# Shaping a minibinder for an acyl-CoA-binding protein

How can a small helical protein grip a surface where greasy side chains sit among charged ones? The acyl-CoA-binding protein of Cymbomonas tetramitiformis poses this problem, presenting aromatic rings and leucines alongside lysine, arginine and acidic groups. A binder must cover the nonpolar patches while accommodating the charges between them.

Target sequence: MTSIQEEFDKACQDAKKLPSSLPNEDRLYFYSHFKQATEGDISAPRPGMLDFTGKAKWDAWNQLKGMDKNDAMTKYLEKFRPMKDSCTE

Starting binder, 71 residues: SNPNSAADEQYEGEEFNIKIAIDAIRKFLRRVLGGGGDDEEDLDDETAEIVRKARAQLRYYEELLERLKAQ

The two are predicted to dock like this:
């Protein structure tokens, strides 16, 4: 009965509770798979030289170009579930 | 409605962006300076100016992050 879409939506809400110590690589992993799952391939141009945050976010999302929506949701969930168990402890 | 609007906003939040910026700037500076320390004398003027601006951004974000952690 619970669809992958429903589980993904709940995981995105629960991800707000992840600790501030989360490695930045994991932050970008969740960001990029969230964007790919909800918006698909990135369509904006890469940000300029001194927009370091924008470039990092763009690069992470662009690496997922071509990944279908359900695959992006699945990968998000596979990363999140073990962390959810640690967080609720 | 879109239940993921709030989740999208967390990736536009100040703390997220600050942490990502610090890592990205540090990687950029390491790459450009080649591990040779702080010596900018071998850089052309344009690159040296970019490095100066990147260092200023890094100091700003490091200070801002410390303020957030103190709250």
């Amino acid at each position: 009965m619970t669809s992958i879409q429903e589980e993904f939506d709940k995981a995105c809400q629960d991800a707000k509770k992840l600790p501030s110590s989360l490695p930045n690589e994991d932050r970008l992993y969740f960001y990029s798979h969230f964007k790919q799952a909800t918006e698909g391939d990135i369509s904006a141009p890469r940000p300029g030289m001194l927009d370091f945050t924008g470039k990092a976010k763009w690069d992470a999302w662009n690496q997922l170009k071509g990944m279908d929506k359900n695959d992006a949701m699945t990968k998000y969930l596979e990363k999140f579930r073990p962390m959810k168990d640690s967080c609720t402890e | 409605s879109n239940p993921n609007s709030a989740a999208d906003e967390q990736y536009e939040g100040e703390e997220f962006n600050i942490k990502i910026a610090i890592d990205a700037i540090r990687k950029f500076l390491r790459r450009v300076l080649g591990g040779g320390g702080d010596d900018e004398e071998d850089l052309d003027d344009e690159t040296a100016e970019i490095v100066r601006k990147a260092r200023a951004q890094l100091r700003y974000y490091e200070e801002l992050l410390e303020r957030l952690k103190a709250q």

Every structure and outcome here is computed, with nothing measured in the laboratory. Each mutant is compared with the parent sequence, meaning the best design so far, and all changes are made in the binder.

## 1. P3A and D8R

Pro3, in the binder's opening loop, has no lasting target contact. Asp8, in helix 1, rests on target Phe34 and forms a salt bridge with Lys35, but lies near the like-charged Glu39. Do P3A and D8R bring a gain, a loss or no change?

Result: A predicted gain, and both changes enter the parent sequence. Ala3 grazes target Asp9, while Arg8 keeps the Phe34 contact and now faces the positive Lys35. These contacts do not explain the gain, and neither change can be credited alone.

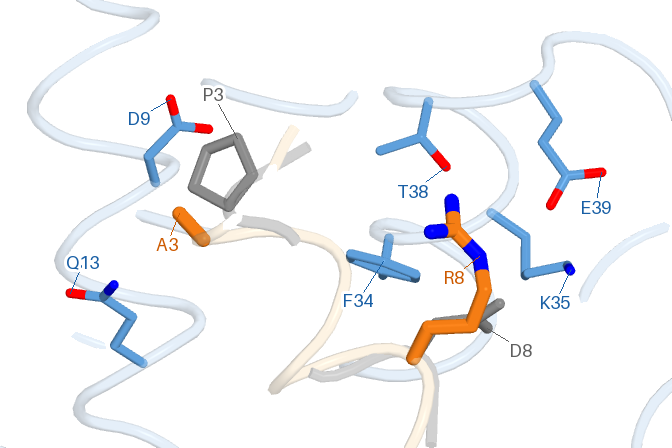
P3A and D8R near target Asp9, Phe34, Lys35 and Glu39, with old side chains gray, new ones orange and target residues blue. Each close-up shows one of several predicted models, with close polar atoms joined by dashes; the text goes by what most predictions agree on, which may be fewer bonds.

## 2. K53P

Binder Lys53, in helix 3, leans against Leu50 in a target loop. What does K53P do to affinity?

Result: Predicted affinity is about the same, so the parent sequence stays. Proline still touches Leu50, suggesting that this contact needs only some hydrocarbon, although proline generally strains a helix.

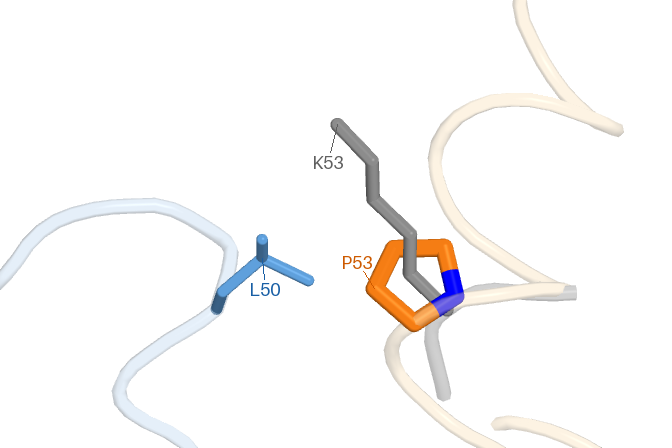
K53P beside target Leu50.

## 3. A21G

Binder Ala21, in helix 2, only brushes target Thr53. Is binding enhanced by A21G?

Result: Yes, predicted binding is enhanced, and Gly21 is carried forward. Its contact with Thr53 is just as faint. Removing the methyl group may let the helix settle closer to the target, though the contacts do not establish this.

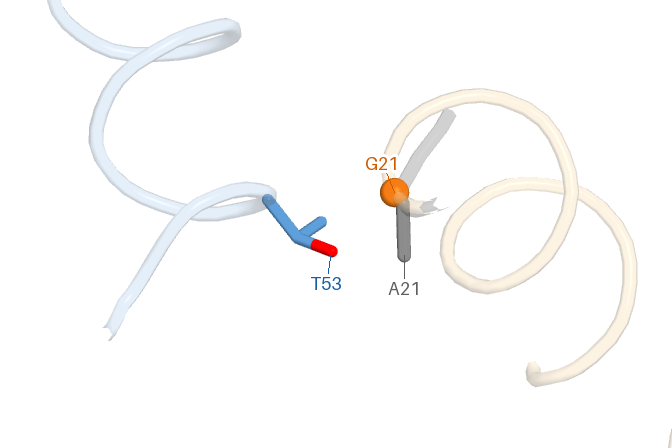
A21G beside target Thr53.

## 4. F28Y and Y61R

Binder Phe28, in helix 2, lies against target Phe52, and Tyr61, in helix 3, skims target Thr53. What is the impact of F28Y with Y61R on binding strength?

Result: Modelled binding strength is essentially unaffected, and neither change is kept. Tyr28 preserves the aromatic contact and Arg61 remains peripheral. Binder Gln57 picks up target Phe52 and a hydrogen bond to the Leu50 backbone, with no evident benefit.

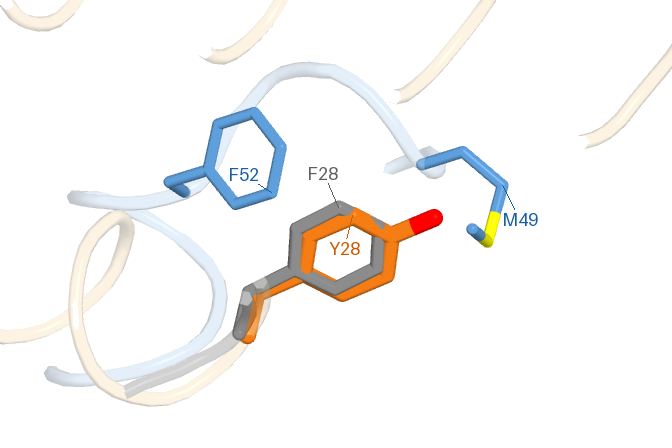
F28Y with target Met49 and Phe52.

## 5. K19L

Binder Lys19, in helix 2, hydrogen-bonds to the backbone of target Ser20, has a backbone hydrogen bond with Asn24, and sits near the positive Arg27. Say we engineer in K19L: gain, loss or no real change?

Result: No real change is predicted, and Lys19 stays. Leucine retains the Asn24 bond and rests against Arg27. Relief from charge repulsion may offset the lost Ser20 bond, or both may matter little.

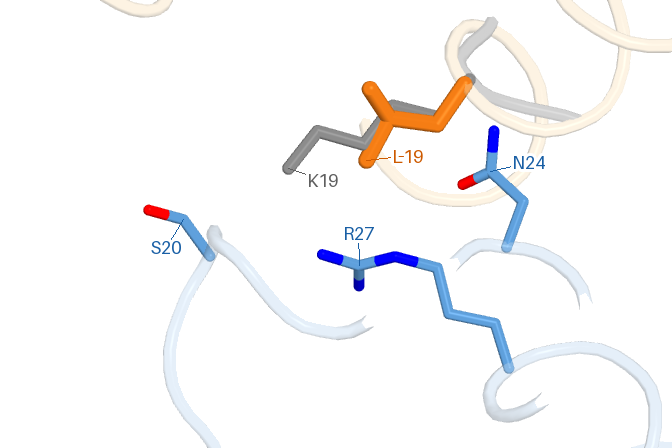
K19L with target Ser20, Asn24 and Arg27.

## 6. K19F

The same lysine, beside target Ser20, Asn24 and Arg27, now gives way to a ring. Is K19F worse at binding than the parent sequence?

Result: No, they are predicted to be comparable, and the parent sequence stands. Phe19 keeps the Asn24 bond and lies against Arg27, which binder Ile20 also reaches. Binder Asn17 loses its backbone hydrogen bond with target Thr53. A ring seems to offer nothing beyond leucine.

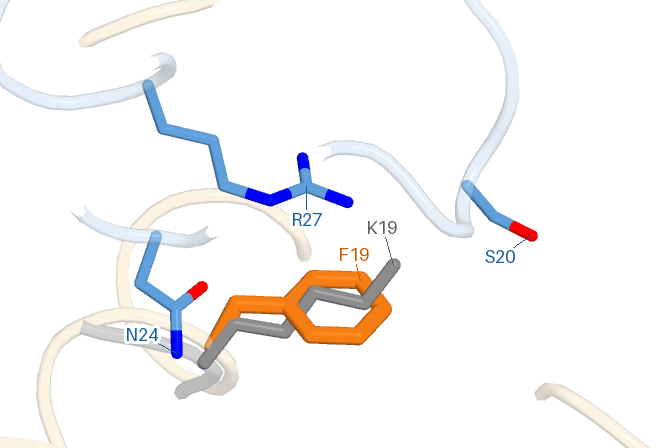
K19F with target Ser20, Asn24 and Arg27.

## 7. K19R

Arginine preserves the charge that binder Lys19 holds near target Arg27, but reshapes the group that bonds to Ser20. Gain, loss or no change from K19R?

Result: No change in predicted binding, so the mutant is set aside. Arg19 touches Arg27 despite their shared charge and loses the bonds to Ser20 and Asn24. Neither those bonds nor the repulsion appears decisive.

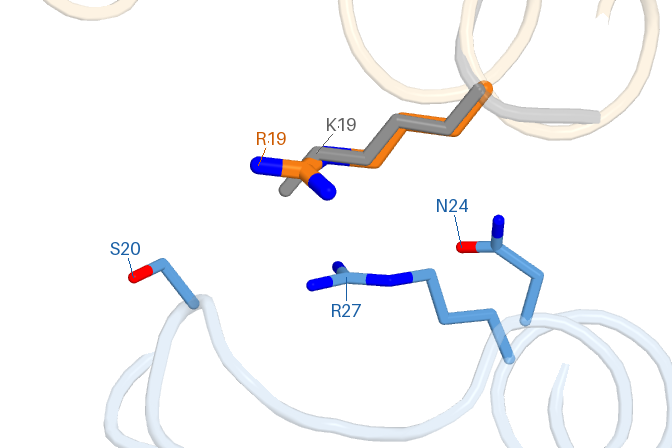
K19R with target Ser20, Asn24 and Arg27.

## 8. I20W and F28W

In helix 2, binder Ile20 nestles among target Asn24, Leu28 and Thr53, while binder Phe28 meets target Phe52. What do I20W and F28W do to affinity?

Result: They lower predicted affinity sharply and are discarded. The complex cannot be modelled reliably, so there are no new contacts to read. Tryptophan may overfill the space around position 20, but the change at 28 could also be responsible.

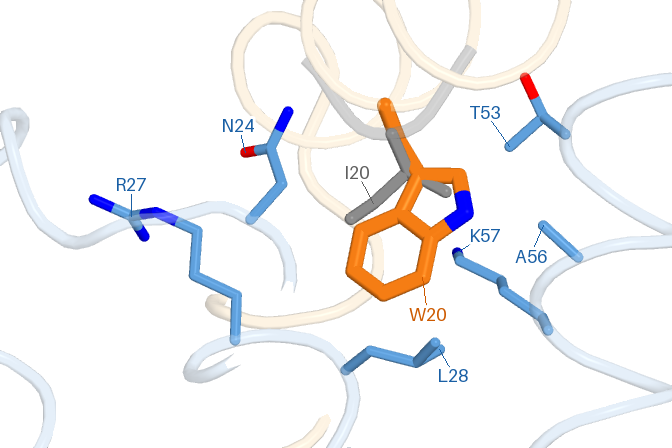
I20W with target Asn24, Arg27, Leu28 and Thr53.

## 9. A7V and R8E

In helix 1, binder Ala7 touches target Cys12 and Phe34. Arg8 also touches Phe34, lies near Lys35 and, in the current parent sequence, forms a salt bridge with Glu39. Is binding enhanced by A7V with R8E?

Result: No, predicted binding is essentially unaltered, and neither is adopted. Val7 adds target Gln13, and Glu8 stays on Phe34 but sits near the like-charged Glu39. Binder Ala3 gains a backbone hydrogen bond with Gln13, while Tyr11 loses target Phe30 and Tyr76. Unless the changes cancel, the charge at position 8 matters little.

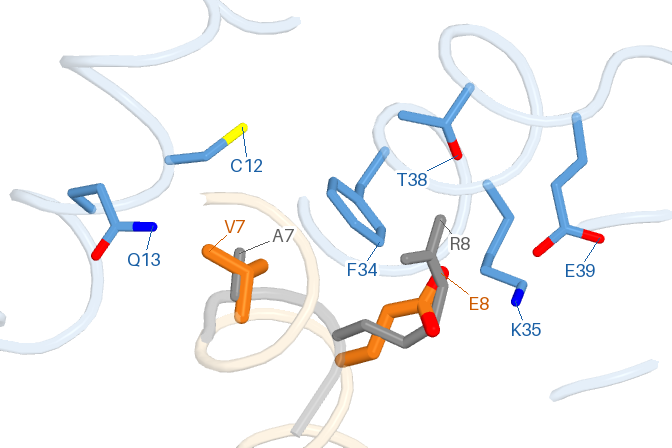
A7V and R8E with target Cys12, Gln13, Phe34, Lys35 and Glu39.

## 10. A7R and Q10F

Binder Ala7 sits against target Cys12 and Phe34, and Gln10, a helical turn along, against target Lys16. How do A7R and Q10F affect binding strength?

Result: Computed binding strength decreases, and both are dropped. Arg7 finds no stable partner, and Phe10 shifts to target Ala15. Binder Asn4 leaves Phe34, and Arg8 loses its salt bridge with Glu39. A long, charged residue probably suits this nonpolar spot less well than alanine or valine, though Q10F may contribute.

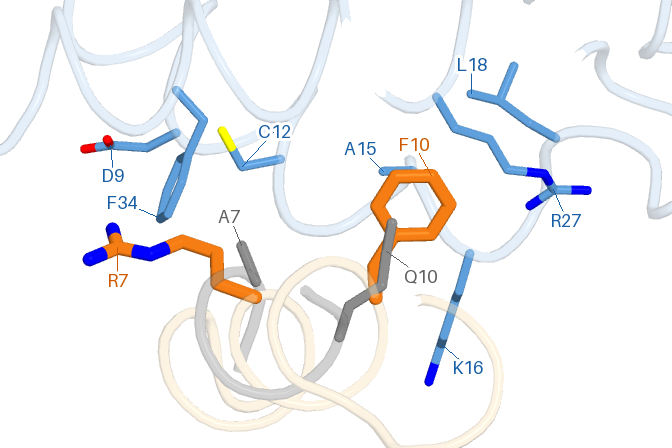
A7R and Q10F with target Cys12, Ala15, Lys16 and Phe34.

## 11. N17Q and K53F

Binder Asn17, in helix 2, touches target Thr53, shares a backbone hydrogen bond with it, and hydrogen-bonds to Lys57. Binder Lys53 contacts target Leu50. Say we introduce N17Q and K53F: gain, loss or no real change?

Result: No real change is expected, so the parent sequence remains. Gln17 only skims its partners, and binder Tyr11 loses a backbone hydrogen bond with Lys57. Phe53 reaches both Leu50 and Phe52, so added nonpolar contact may make up for the lost bonds.

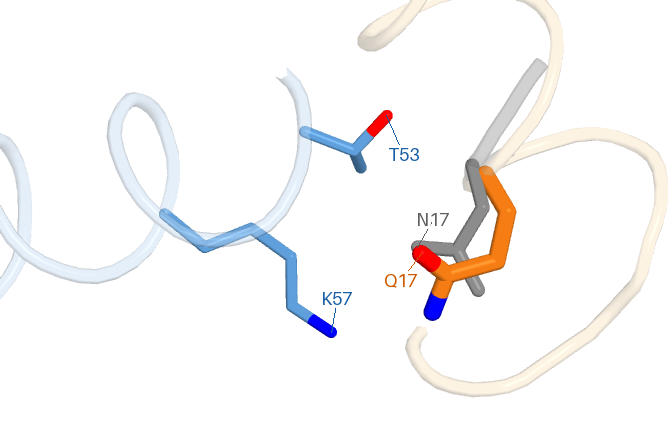
N17Q with target Thr53 and Lys57.

## 12. A3D

Binder Ala3, in the opening loop, lightly touches target Asp9 and Gln13. Is A3D worse at binding than the parent sequence?

Result: No, the two are comparable in the prediction, and Ala3 stays. Asp3 merely grazes Gln13. A loosely attached loop can presumably keep the new charge clear of Asp9.

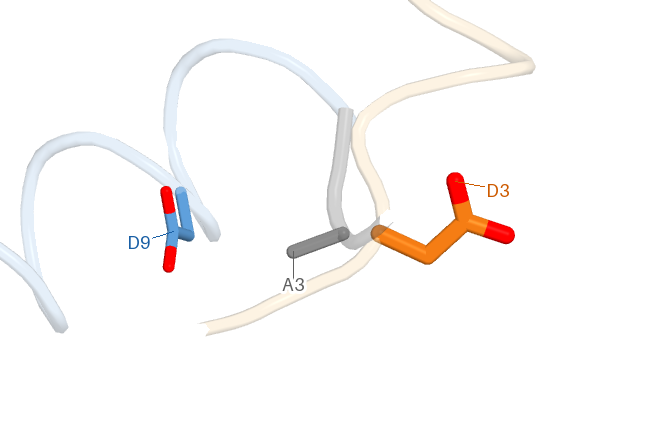
A3D with target Asp9.

## 13. N17Q and G21D

Binder Asn17 bonds to target Thr53 and Lys57, and Gly21, a turn away, just reaches Thr53. Do N17Q and G21D bring a gain, a loss or no change?

Result: A large predicted loss, and the mutant is rejected. No dependable bound arrangement emerges. Since N17Q is tolerated alongside K53F, suspicion falls on G21D, although it is not tested alone. A carboxylate may be hard to accommodate where even alanine fares worse than glycine.

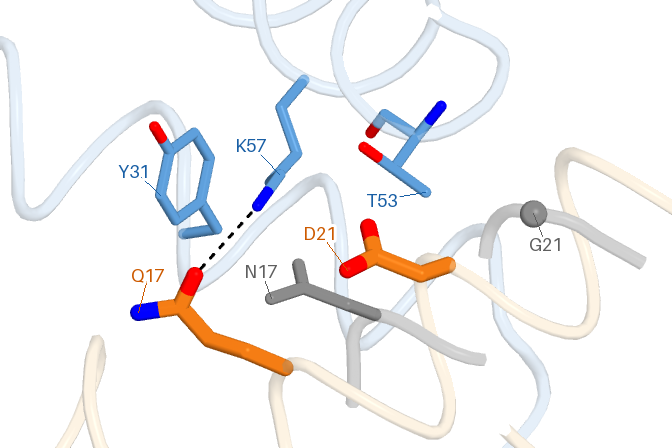
N17Q and G21D with target Tyr31, Thr53 and Lys57.

## 14. N4Y and I25P

Binder Asn4, in the opening loop, touches target Phe34, and Ile25, in helix 2, touches target Phe52. What do N4Y and I25P do to affinity?

Result: They leave predicted affinity about unchanged and are not retained. Tyr4 hydrogen-bonds to target Gln5 and Asp9 and spreads over Phe8, Asp9, Cys12, Phe34 and Thr38. Pro25 still meets Phe52, while helix 1 rearranges its contacts and Arg8 loses the Glu39 salt bridge. That loss, or helical strain from proline, could mask a benefit from tyrosine.

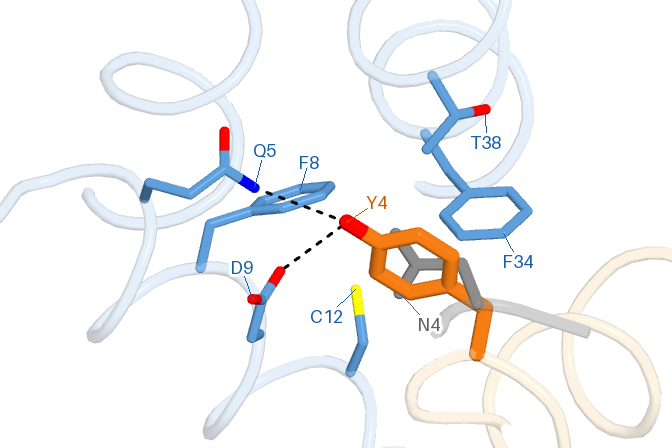
N4Y with target Gln5, Phe8, Asp9, Cys12, Phe34 and Thr38.

## 15. Q10Y and A54L

Binder Gln10 lies along target Lys16, and Ala54, in helix 3, meets target Phe52. Is binding enhanced by Q10Y with A54L?

Result: No, modelled binding is essentially unaltered, and the parent sequence holds. Both larger residues keep the same partners. Binder Ile20 gains target Arg27 and Gly21 a backbone hydrogen bond with Thr53, while binder Phe16 and Ile50 lose target Lys57 and Met49, respectively. The added bulk seems only to redistribute contact.

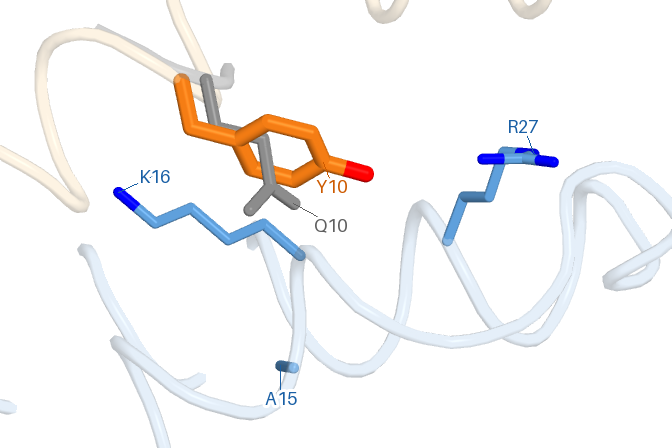
Q10Y with target Ala15, Lys16 and Arg27.

## 16. N17S and K19Y

Binder Asn17 hydrogen-bonds with target Thr53 and Lys57, and Lys19 with target Ser20 and Asn24. What is the impact of N17S with K19Y on binding strength?

Result: Predicted binding strength is largely unaffected, and neither is carried forward. Ser17 only brushes Thr53, Tyr19 rests on Arg27, and binder Ile20 trades Asn24 for Arg27. The original hydrogen bonds disappear at no clear cost, suggesting that they are dispensable.

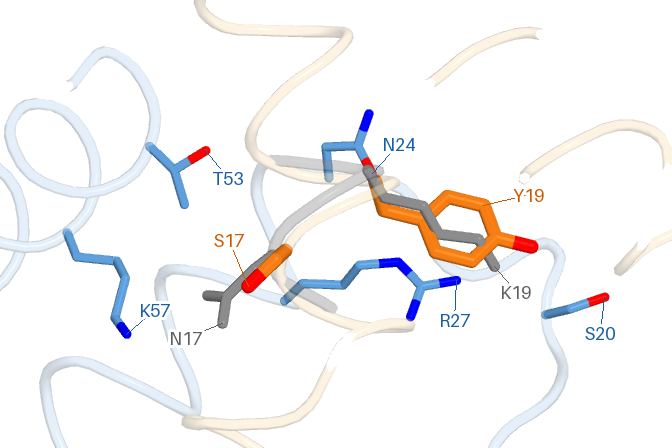
N17S and K19Y with target Ser20, Asn24, Arg27, Thr53 and Lys57.

## 17. Y11I and F16W

Binder Tyr11, in helix 1, contacts target Phe30, Tyr31 and Phe34, with a hydrogen bond to Tyr76 and a backbone one to Lys57. Binder Phe16, in helix 2, contacts target Arg27, Tyr31 and Lys57. Say we engineer in Y11I and F16W: gain, loss or no real change?

Result: A predicted gain, and both join the parent sequence. Ile11 keeps only Tyr31 and Phe34, while Trp16 lies against Leu22, Arg27 and Phe30. Binder Ala7 and Gln10 gain hydrogen bonds to the backbone of target Cys12 and Ala15, respectively. The broad indole ring may cover this nonpolar patch better, though this mutant alone cannot separate the changes.

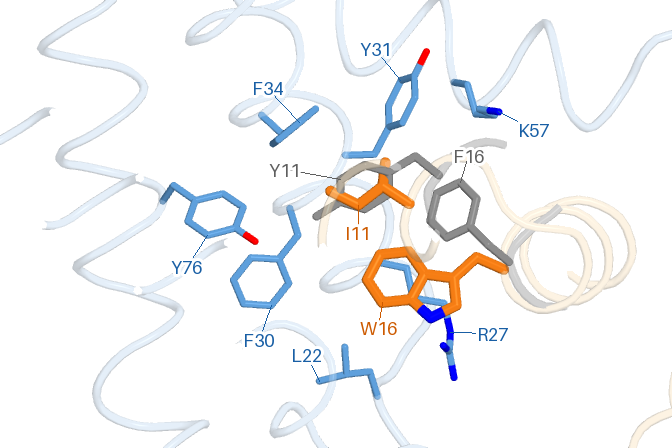
Y11I and F16W with target Leu22, Arg27, Phe30, Tyr31, Phe34 and Tyr76.

## 18. I11Y

Binder Ile11 touches target Tyr31 and Phe34, and I11Y restores the original ring while keeping Trp16. Is this mutant worse at binding than the parent sequence?

Result: No, predicted binding is comparable, and Ile11 stays. Tyr11 regains Phe30 and the Tyr76 hydrogen bond, while Trp16 loses Phe30 and Asn17 its backbone bond with Thr53. Since either residue serves at position 11, F16W probably accounts for the preceding gain.

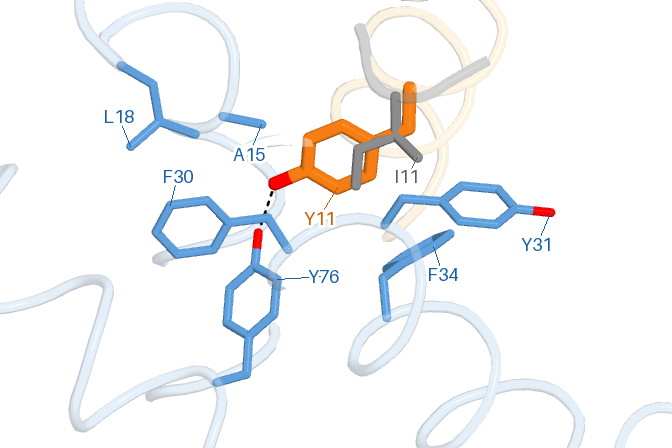
I11Y with target Phe30, Tyr31, Phe34 and Tyr76.

## The resulting design

The best design carries P3A, D8R, Y11I, F16W and A21G. It is predicted to bind far better than the starting binder, with a confidently modelled interface.

Final sequence: SNANSAAREQIEGEEWNIKIGIDAIRKFLRRVLGGGGDDEEDLDDETAEIVRKARAQLRYYEELLERLKAQ

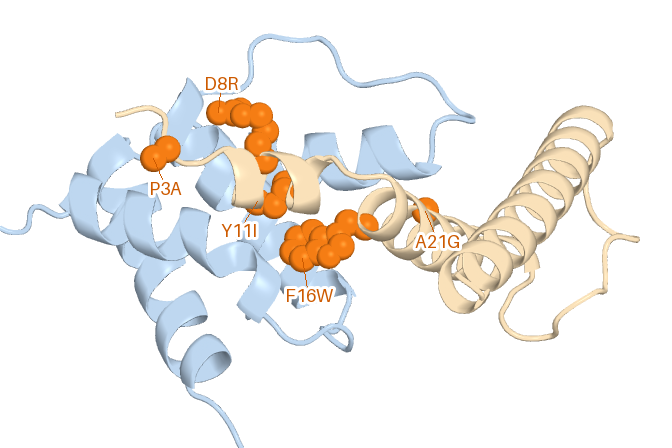
The whole final complex, with the target pale blue, the binder pale orange and side chains that differ from the start as orange spheres.

## What this target wants

The predictions favor nonpolar coverage fitted to the available space. Against target Cys12, Tyr31 and Phe34, they favor a compact residue at binder position 7 and a hydrophobic one, isoleucine or tyrosine, at 11. Position 16 does best with tryptophan, beside target Leu22, Arg27 and Phe30. Isoleucine at 20 meets target Leu28, and glycine is preferred at 21, near Thr53. Nonpolar residues at binder positions 24, 25, 28 and 54 surround target Phe52.

Binder positions 3, 17, 19 and 53 accept varied chemistry, and no particular charge is clearly required at 8. The predictions argue against aspartate at 21, arginine at 7 and tryptophans at both 20 and 28, though each warning comes from a mutant with paired changes.